Side-chain replacements in a nanobody against a Rhizobiaceae transmembrane protein

The target is a transmembrane protein from Rhizobiaceae, and the sequence used may be a single domain of it. Its site consists of helices and loops that mix aromatic and charged side chains. All structures and outcomes here are computed, and none is confirmed by experiment.

Target sequence: MAAKPIVCTPEEVLSFWFEECTSEDWFRSTVKLDEEIYRRFRDTHLALAAGVSDLWRATPGNRLASIIVLDQFPRNIYRGTPLAFATDGLALQEAKAALEVGADQEMPAEWRIFFYLPFEHAENLAEQERAVALFRSLGMDEQIDYALRHRAVIAVYGRFPHRNAMLGRVSTEAEKEYLARPGAGF

Starting nanobody: QVQLVESGGGSVQPGESLRLSCQASGRTDIINIMAWYRQAPGKQRELVARITSVGFTSYGDSAWGRFTISRDNTRNTVYLQMTSLNVEDTAVYYCNGESGGRDGPGGSISYWGRGTQVTVSS

Co-folded model of the target and the binder:
């Protein structure tokens, strides 16, 4: 008999991300962190991918937890595979809904980063323009710099060329030149 | 700094097997993806196999069904088991390690080993 999936609570997600992890973990995660997120949260991600329930929208914090599960955790769990991006669209949808009700404004500045990252991850110029505006309103110079760099890539190529190989997309000659530069892919 | 050292290359006859190993040292804690590439004389370097830290694998067309990549995170080692070798598998095999970037995999820092020669001839 297969083991029953263990779906973590929004509070468990927030405690993990903001209390157990560091900012280095968020942006240059380790082998150990990828393994931990895989072990602890894969079932939670699968559950939310199938449908974000009312529990995950019940408070501003719960909304943030859902966005972290949908936007961040697949990048750890499925690093190096197309599945790393599989729920980016759903994460963006939840982020837009959260911003419509002002959920981001009830959170500390450092936590707001994760409400806004789904916009920065979108292969769409309008969403990229929104990401830049949101990060500028937050006022964190490094985050603004990353948002501007993401927008610049989408403005030129319409997509992130560093994802091409992973997604089975054929790179154009211009994209191959971009990919050859030091620091391509941020 | 990350260093990757390959071993296990050599000369074999068609149909035989070889197992390549790659030992990582230094900042191995940030090497989320490990892979084998190869480059035959006169050809471009090509992906053979990739493995993530949690064990997801993918294979290049030339390796599918014959080669197996595996990884031991506690020993910081990646392996390539090659079976049913043929002359076209003759190449320098390179270990590759990637550290994930801010936008996730594929936009990361790459580290390369010096390579190990595999020669398949009768």

Numbering is sequential along each chain, without an antibody scheme. Initially, the binder's CDR1 loop lies against target Val31, Asp34 and Arg79, its CDR2 against a stretch including Glu35, Tyr38 and Tyr78, and its CDR3 reaches Arg75, Tyr146 and His162. Each trial is compared with the baseline, the best design so far.

Trial 1 puts glutamate in place of Asp103 and tyrosine in place of Pro105, both in CDR3. The predicted effect on affinity is beneficial. Asp103 forms salt bridges with target Arg75 and Arg163, whereas Glu103 only grazes Arg75 and His121. Tyr105 leaves the proline's site around target Arg79 and Met166 to lie against Leu117 and Tyr146 and hydrogen-bond to Glu120. Neither replacement can be credited alone, and both enter the baseline.

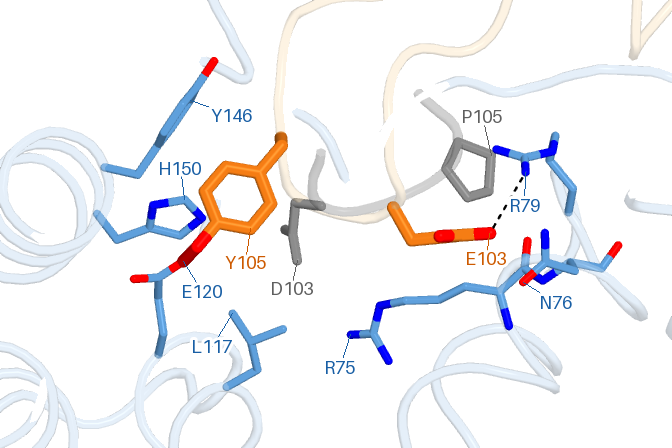
Glu103 and Tyr105 near target Arg75, Leu117, Glu120 and Tyr146, with old side chains gray, new ones orange and target residues blue. Only one of the repeated predictions is pictured each time, with dashes for its possible hydrogen bonds; a bond that most other predictions lack is treated as absent in the text.

Trial 2 puts leucine in place of Asn32 in CDR1, which is estimated to boost binding. The asparagine hydrogen-bonds to target Asp34 and the Thr30 backbone. Leucine gives up these bonds and rests against Ser29, Thr30, Val31 and Arg79, while binder Ser53 gains a hydrogen bond to Asp34. A nonpolar side chain may fit this surface well while leaving Asp34 to the serine. Leu32 is kept.

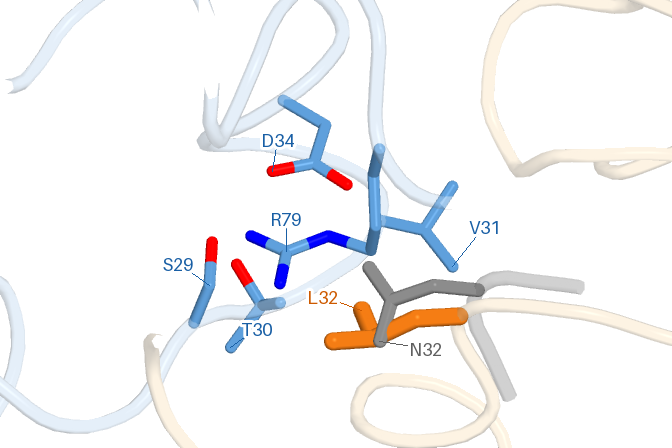
Leucine in place of Asn32, beside target Ser29, Thr30, Val31, Asp34 and Arg79.

In trial 3, with tyrosine in place of Ile30 in CDR1 and serine in place of Gly104 in CDR3, predicted binding is roughly maintained. Tyr30 meets target Arg28 and Thr30, where isoleucine only brushes Ser29. Ser104 loses the glycine's marginal contacts, and binder Arg102 loses those with target Trp17, Trp26 and Gln72. Gains and losses may cancel, and the baseline stands.

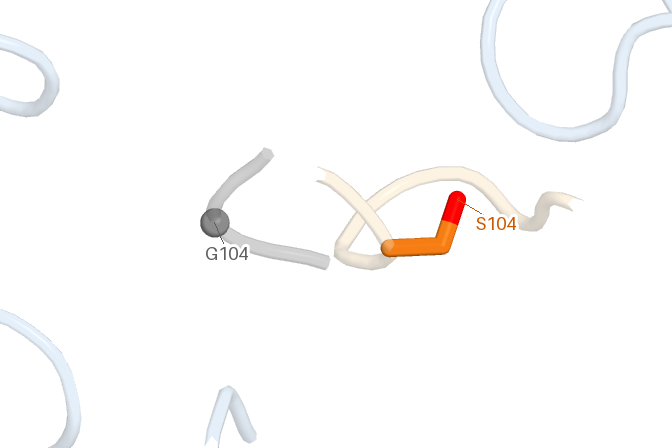
Serine in place of Gly104, with the old binder overlaid on the new pose and no target residue near enough to draw.

Trial 4 introduces aspartate in place of Leu32 and methionine in place of Tyr105, giving a much weaker predicted binder. In the baseline, Leu32 covers target Ser29 to Val31, and Tyr105 now lies against Phe27 and Tyr146. The variant cannot be placed reliably, so contacts do not explain the loss or assign it to either replacement. Both are dropped.

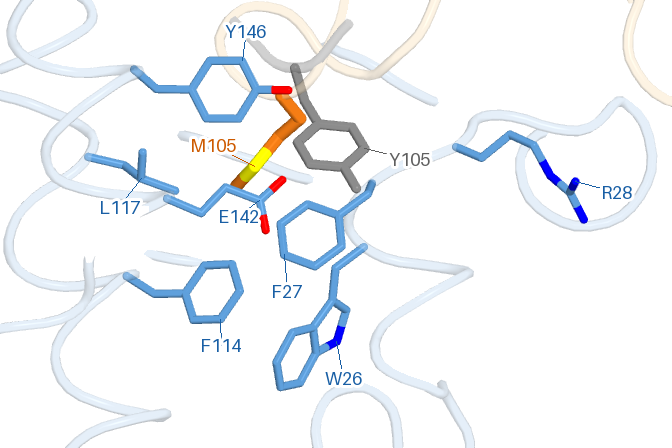
Methionine in place of Tyr105, shown with target Phe27, Leu117 and Tyr146.

Trial 5 tests glutamine in place of Phe56 in CDR2, and the computed outcome is negative for binding. Phenylalanine sits against target Tyr38 and Tyr78, whereas glutamine only skims Ile77, Tyr78, Arg79 and Thr81. A flexible amide probably cannot match the ring's packing against the tyrosines. Phe56 stays.

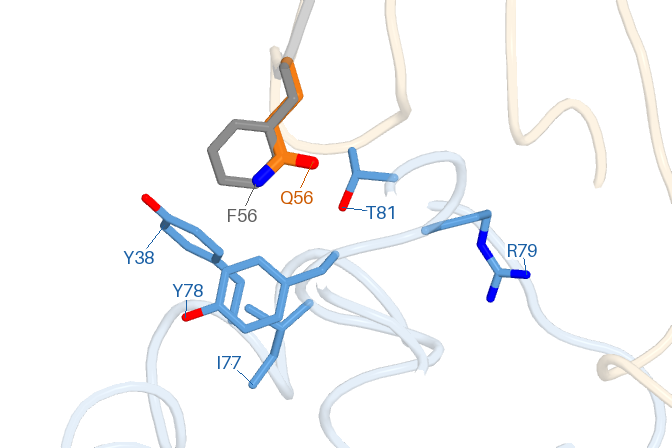
Glutamine in place of Phe56, near target Tyr38, Ile77 and Tyr78.

Trial 6 puts leucine in place of Gly106 in CDR3. The expected effect on affinity is detrimental. Glycine makes a backbone-to-backbone hydrogen bond with target Phe186, which disappears as leucine contacts Arg28 instead. The loop may need glycine's small size or conformational freedom, and Gly106 is retained.

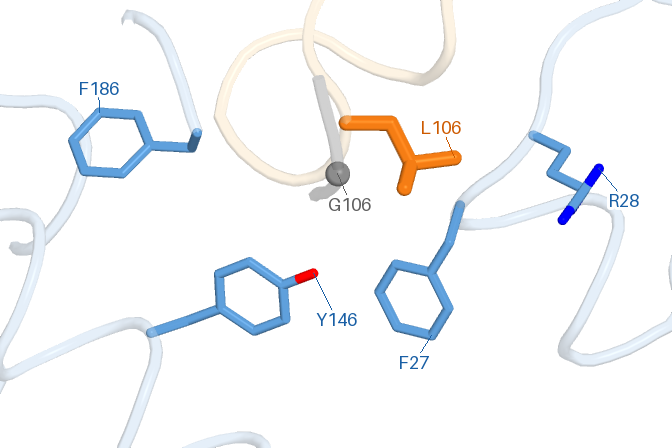
Leucine in place of Gly106, with target Phe27, Arg28, Tyr146 and Phe186.

Trial 7 puts aspartate in place of Tyr105, which is estimated to strengthen binding. The pose shifts, and position 105 leaves target Phe27 and Tyr146 to touch Met166 and form a backbone hydrogen bond with Arg79. Binder Gly104 now pairs its backbone with target Gly80, Glu103 meets Phe186, and Arg102 trades Trp17 and Trp26 for Tyr146. Asp105 shows no salt bridge, so the gain plausibly comes from reseating the whole loop. This design becomes the baseline.

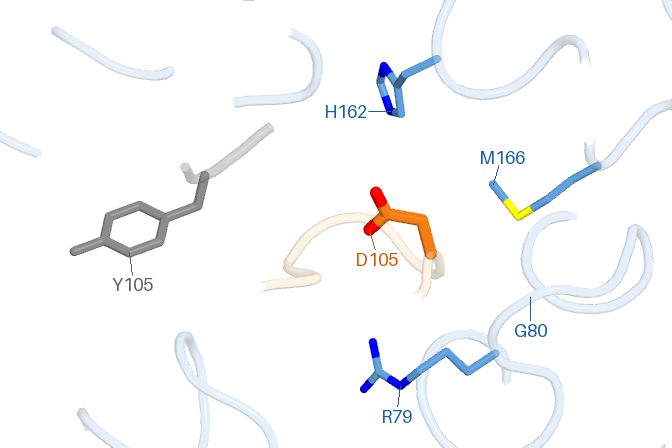
Aspartate in place of Tyr105 near target Arg79, Gly80, His162 and Met166, with the old binder overlaid on the new pose.

In trial 8, with tryptophan in place of Arg50 in CDR2, predicted binding is greatly reduced. Arginine hydrogen-bonds to the backbone of target Gly80, whereas tryptophan only presses against Gly80 and Thr81. The binder shifts, and its Arg102 and Glu103 lose target Tyr146 and Phe186. The rigid ring seems a poor substitute for a long, flexible hydrogen-bond donor, and Arg50 stays.

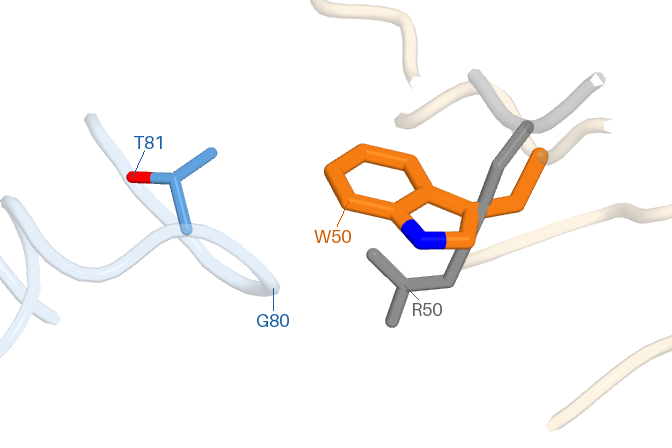
Tryptophan in place of Arg50, beside target Gly80 and Thr81.

Trial 9 restores asparagine in place of Leu32, and the design ends up a far weaker binder in the prediction. Asn32 again hydrogen-bonds to target Asp34 but lacks the leucine's packing on Ser29 and Thr30. Binder Ser53 and Val54 both lose Asp34. This mirrors trial 2 and suggests that the asparagine's bond comes at the expense of CDR2. The baseline keeps leucine.

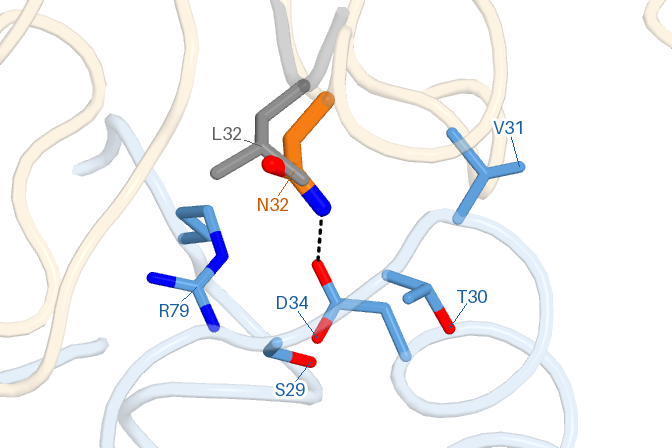
Asparagine in place of Leu32, near target Ser29, Thr30, Asp34 and Arg79.

Trial 10 tests lysine in place of Leu32, with a computed outcome that is unfavorable for binding. Lysine preserves the packing on target Ser29, Thr30 and Arg79 and adds a hydrogen bond to the Ser29 backbone. However, it brings a positive charge close to Arg79, and repulsion probably outweighs the new bond. It is not adopted.

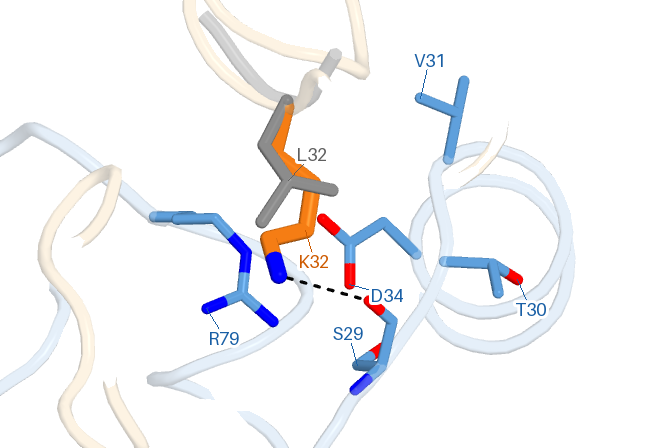
Lysine in place of Leu32, near target Ser29, Thr30 and Arg79.

Trial 11 combines arginine in place of Phe56 with tyrosine in place of Asp105. The predicted effect on affinity is strongly detrimental. Arg56 keeps target Tyr78 but loses Tyr38. Tyr105 returns to Phe27 and Tyr146, and the loop's backbone bonds to Arg79 and Gly80 vanish, although binder Glu103 gains salt bridges with target Arg75 and Arg163. Trials 5 and 7 suggest that both replacements could contribute, and neither is kept.

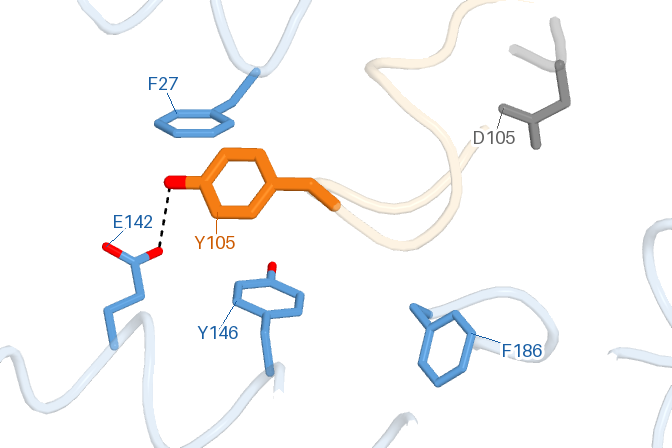
Tyrosine in place of Asp105 near target Phe27 and Tyr146, with the old binder overlaid on the new pose.

Trial 12 puts tryptophan in place of Thr28 in CDR1 and isoleucine in place of Glu103, which together are estimated to diminish binding. Thr28 hardly reaches target Val31, and Trp28 finds no stable partner. Glu103 hydrogen-bonds to target His150 and lies against His162 and Phe186, whereas isoleucine moves to Trp26 and Phe27. The pose shifts and the loop's bonds to Arg79 and Gly80 are lost. This points to position 103, though the trial does not isolate it. The baseline is unchanged.

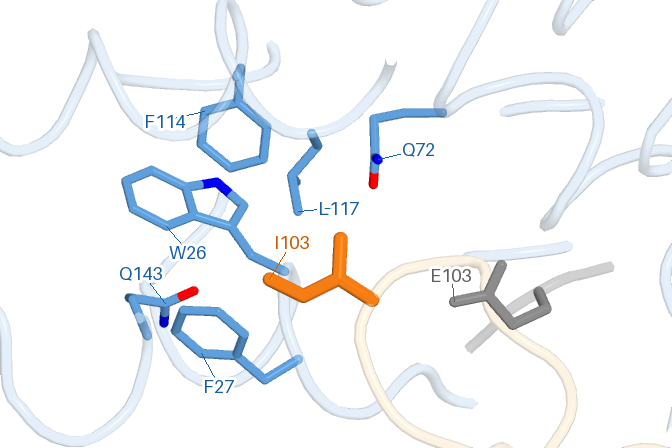
Isoleucine in place of Glu103 near target Trp26 and Phe27, with the old binder overlaid on the new pose.

In trial 13, with threonine in place of Gly106, binding is expected to be reduced. Glycine here only grazes target Arg79, while threonine contacts Phe186 and hydrogen-bonds to its backbone. The pose shifts, however, separating binder Arg102, Glu103 and Gly104 from target Tyr146, Phe186 and Gly80, respectively. As with leucine, a side chain here appears to disturb the loop, so glycine remains.

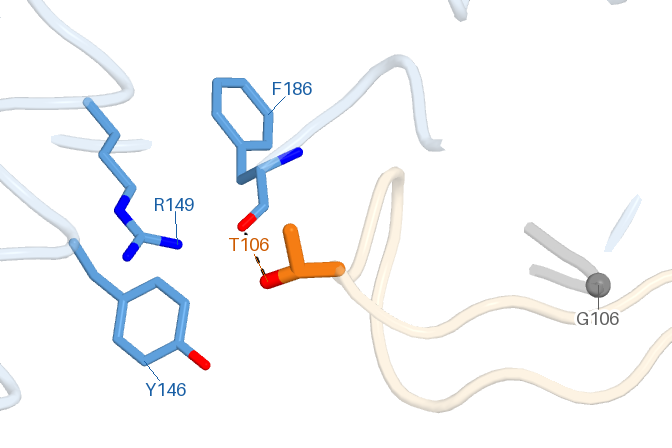
Threonine in place of Gly106 near target Tyr146, Arg149 and Phe186, with the old binder overlaid on the new pose.

Trial 14 introduces glutamate in place of Val54 in CDR2, yielding a much weaker predicted binder. Valine nestles against target Asp34, Glu35 and Tyr38, whereas glutamate sets a negative charge beside Glu35. Repulsion likely drives the ensuing shift, in which binder Ser53 loses target Asp34 and Phe56 loses Tyr38. Val54 is retained.

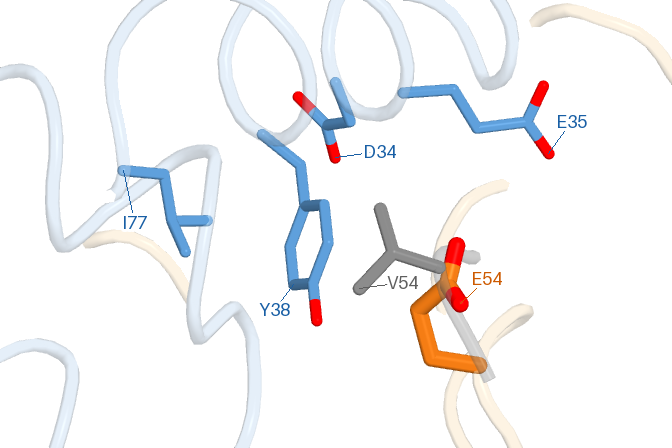
Glutamate in place of Val54, near target Asp34, Glu35 and Tyr38.

Trial 15 tests tryptophan in place of Ser53 with aspartate in place of Glu103, and the computed outcome is strongly negative for binding. Trp53 lies against target Val31 and Glu35 without the serine's bond to Asp34. Asp103 exchanges His150 and Phe186 for salt bridges with Arg75 and Arg163. The pose shifts, costing binder Arg50 its bond to target Gly80 and Val54 its contacts with Asp34 and Glu35. Crowding by tryptophan is a plausible cause, but the replacements are not separated. Both are discarded.

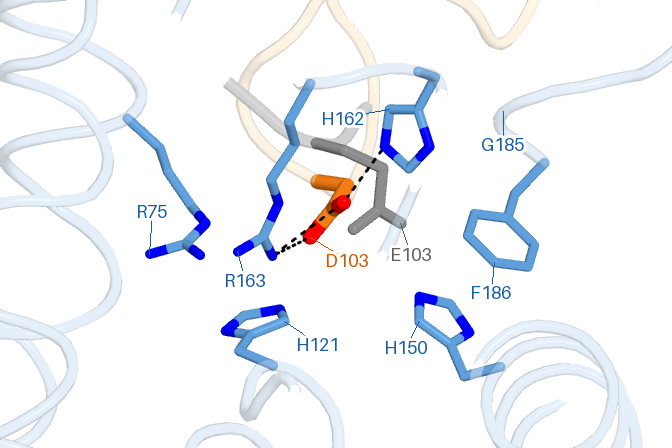
Aspartate in place of Glu103, near target Arg75, His150, His162, Arg163 and Phe186.

The best design is that of trial 7, which differs from the start by Leu32, Glu103 and Asp105. It is predicted to bind far better than the starting nanobody, with a confidently modelled interface.

Final nanobody: QVQLVESGGGSVQPGESLRLSCQASGRTDIILIMAWYRQAPGKQRELVARITSVGFTSYGDSAWGRFTISRDNTRNTVYLQMTSLNVEDTAVYYCNGESGGREGDGGSISYWGRGTQVTVSS

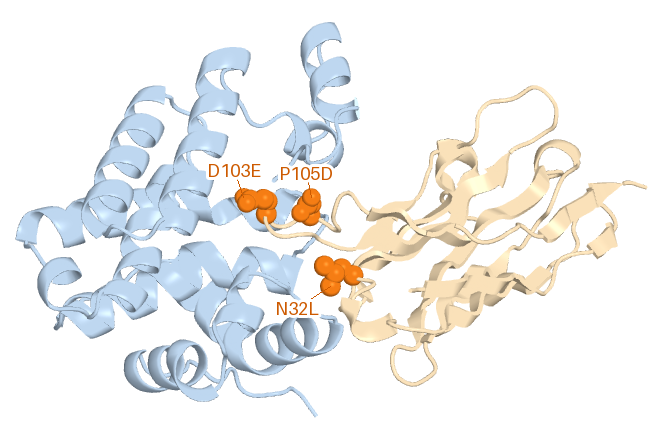
The final complex, with the target pale blue, the binder pale orange and side chains that differ from the start as orange spheres.

Against this target, the predictions favor a nonpolar leucine at binder position 32, covering target Ser29, Thr30 and Arg79, over asparagine or lysine. In CDR2 they favor arginine at 50 to reach the target's Gly80 backbone, a small uncharged residue at 54 beside Asp34 and Glu35, and an aromatic ring at 56 against Tyr38 and Tyr78. Binder Ser53 bonds to target Asp34, while Asp29 and framework Asn73 hold Val31 and Glu35, though none of these is varied alone.

In CDR3, the predictions favor aspartate over tyrosine at 105 and glycine at 106, with the loop's backbone bonded to target Arg79 and Gly80. Binder Arg102 then meets target Tyr146, and Glu103, only ever changed alongside another residue, meets His150 and Phe186. The predictions disfavor positive charge beside target Arg79, negative charge beside Glu35, a bulky ring at binder position 50, and new contacts, even salt bridges, that come at the cost of this loop arrangement.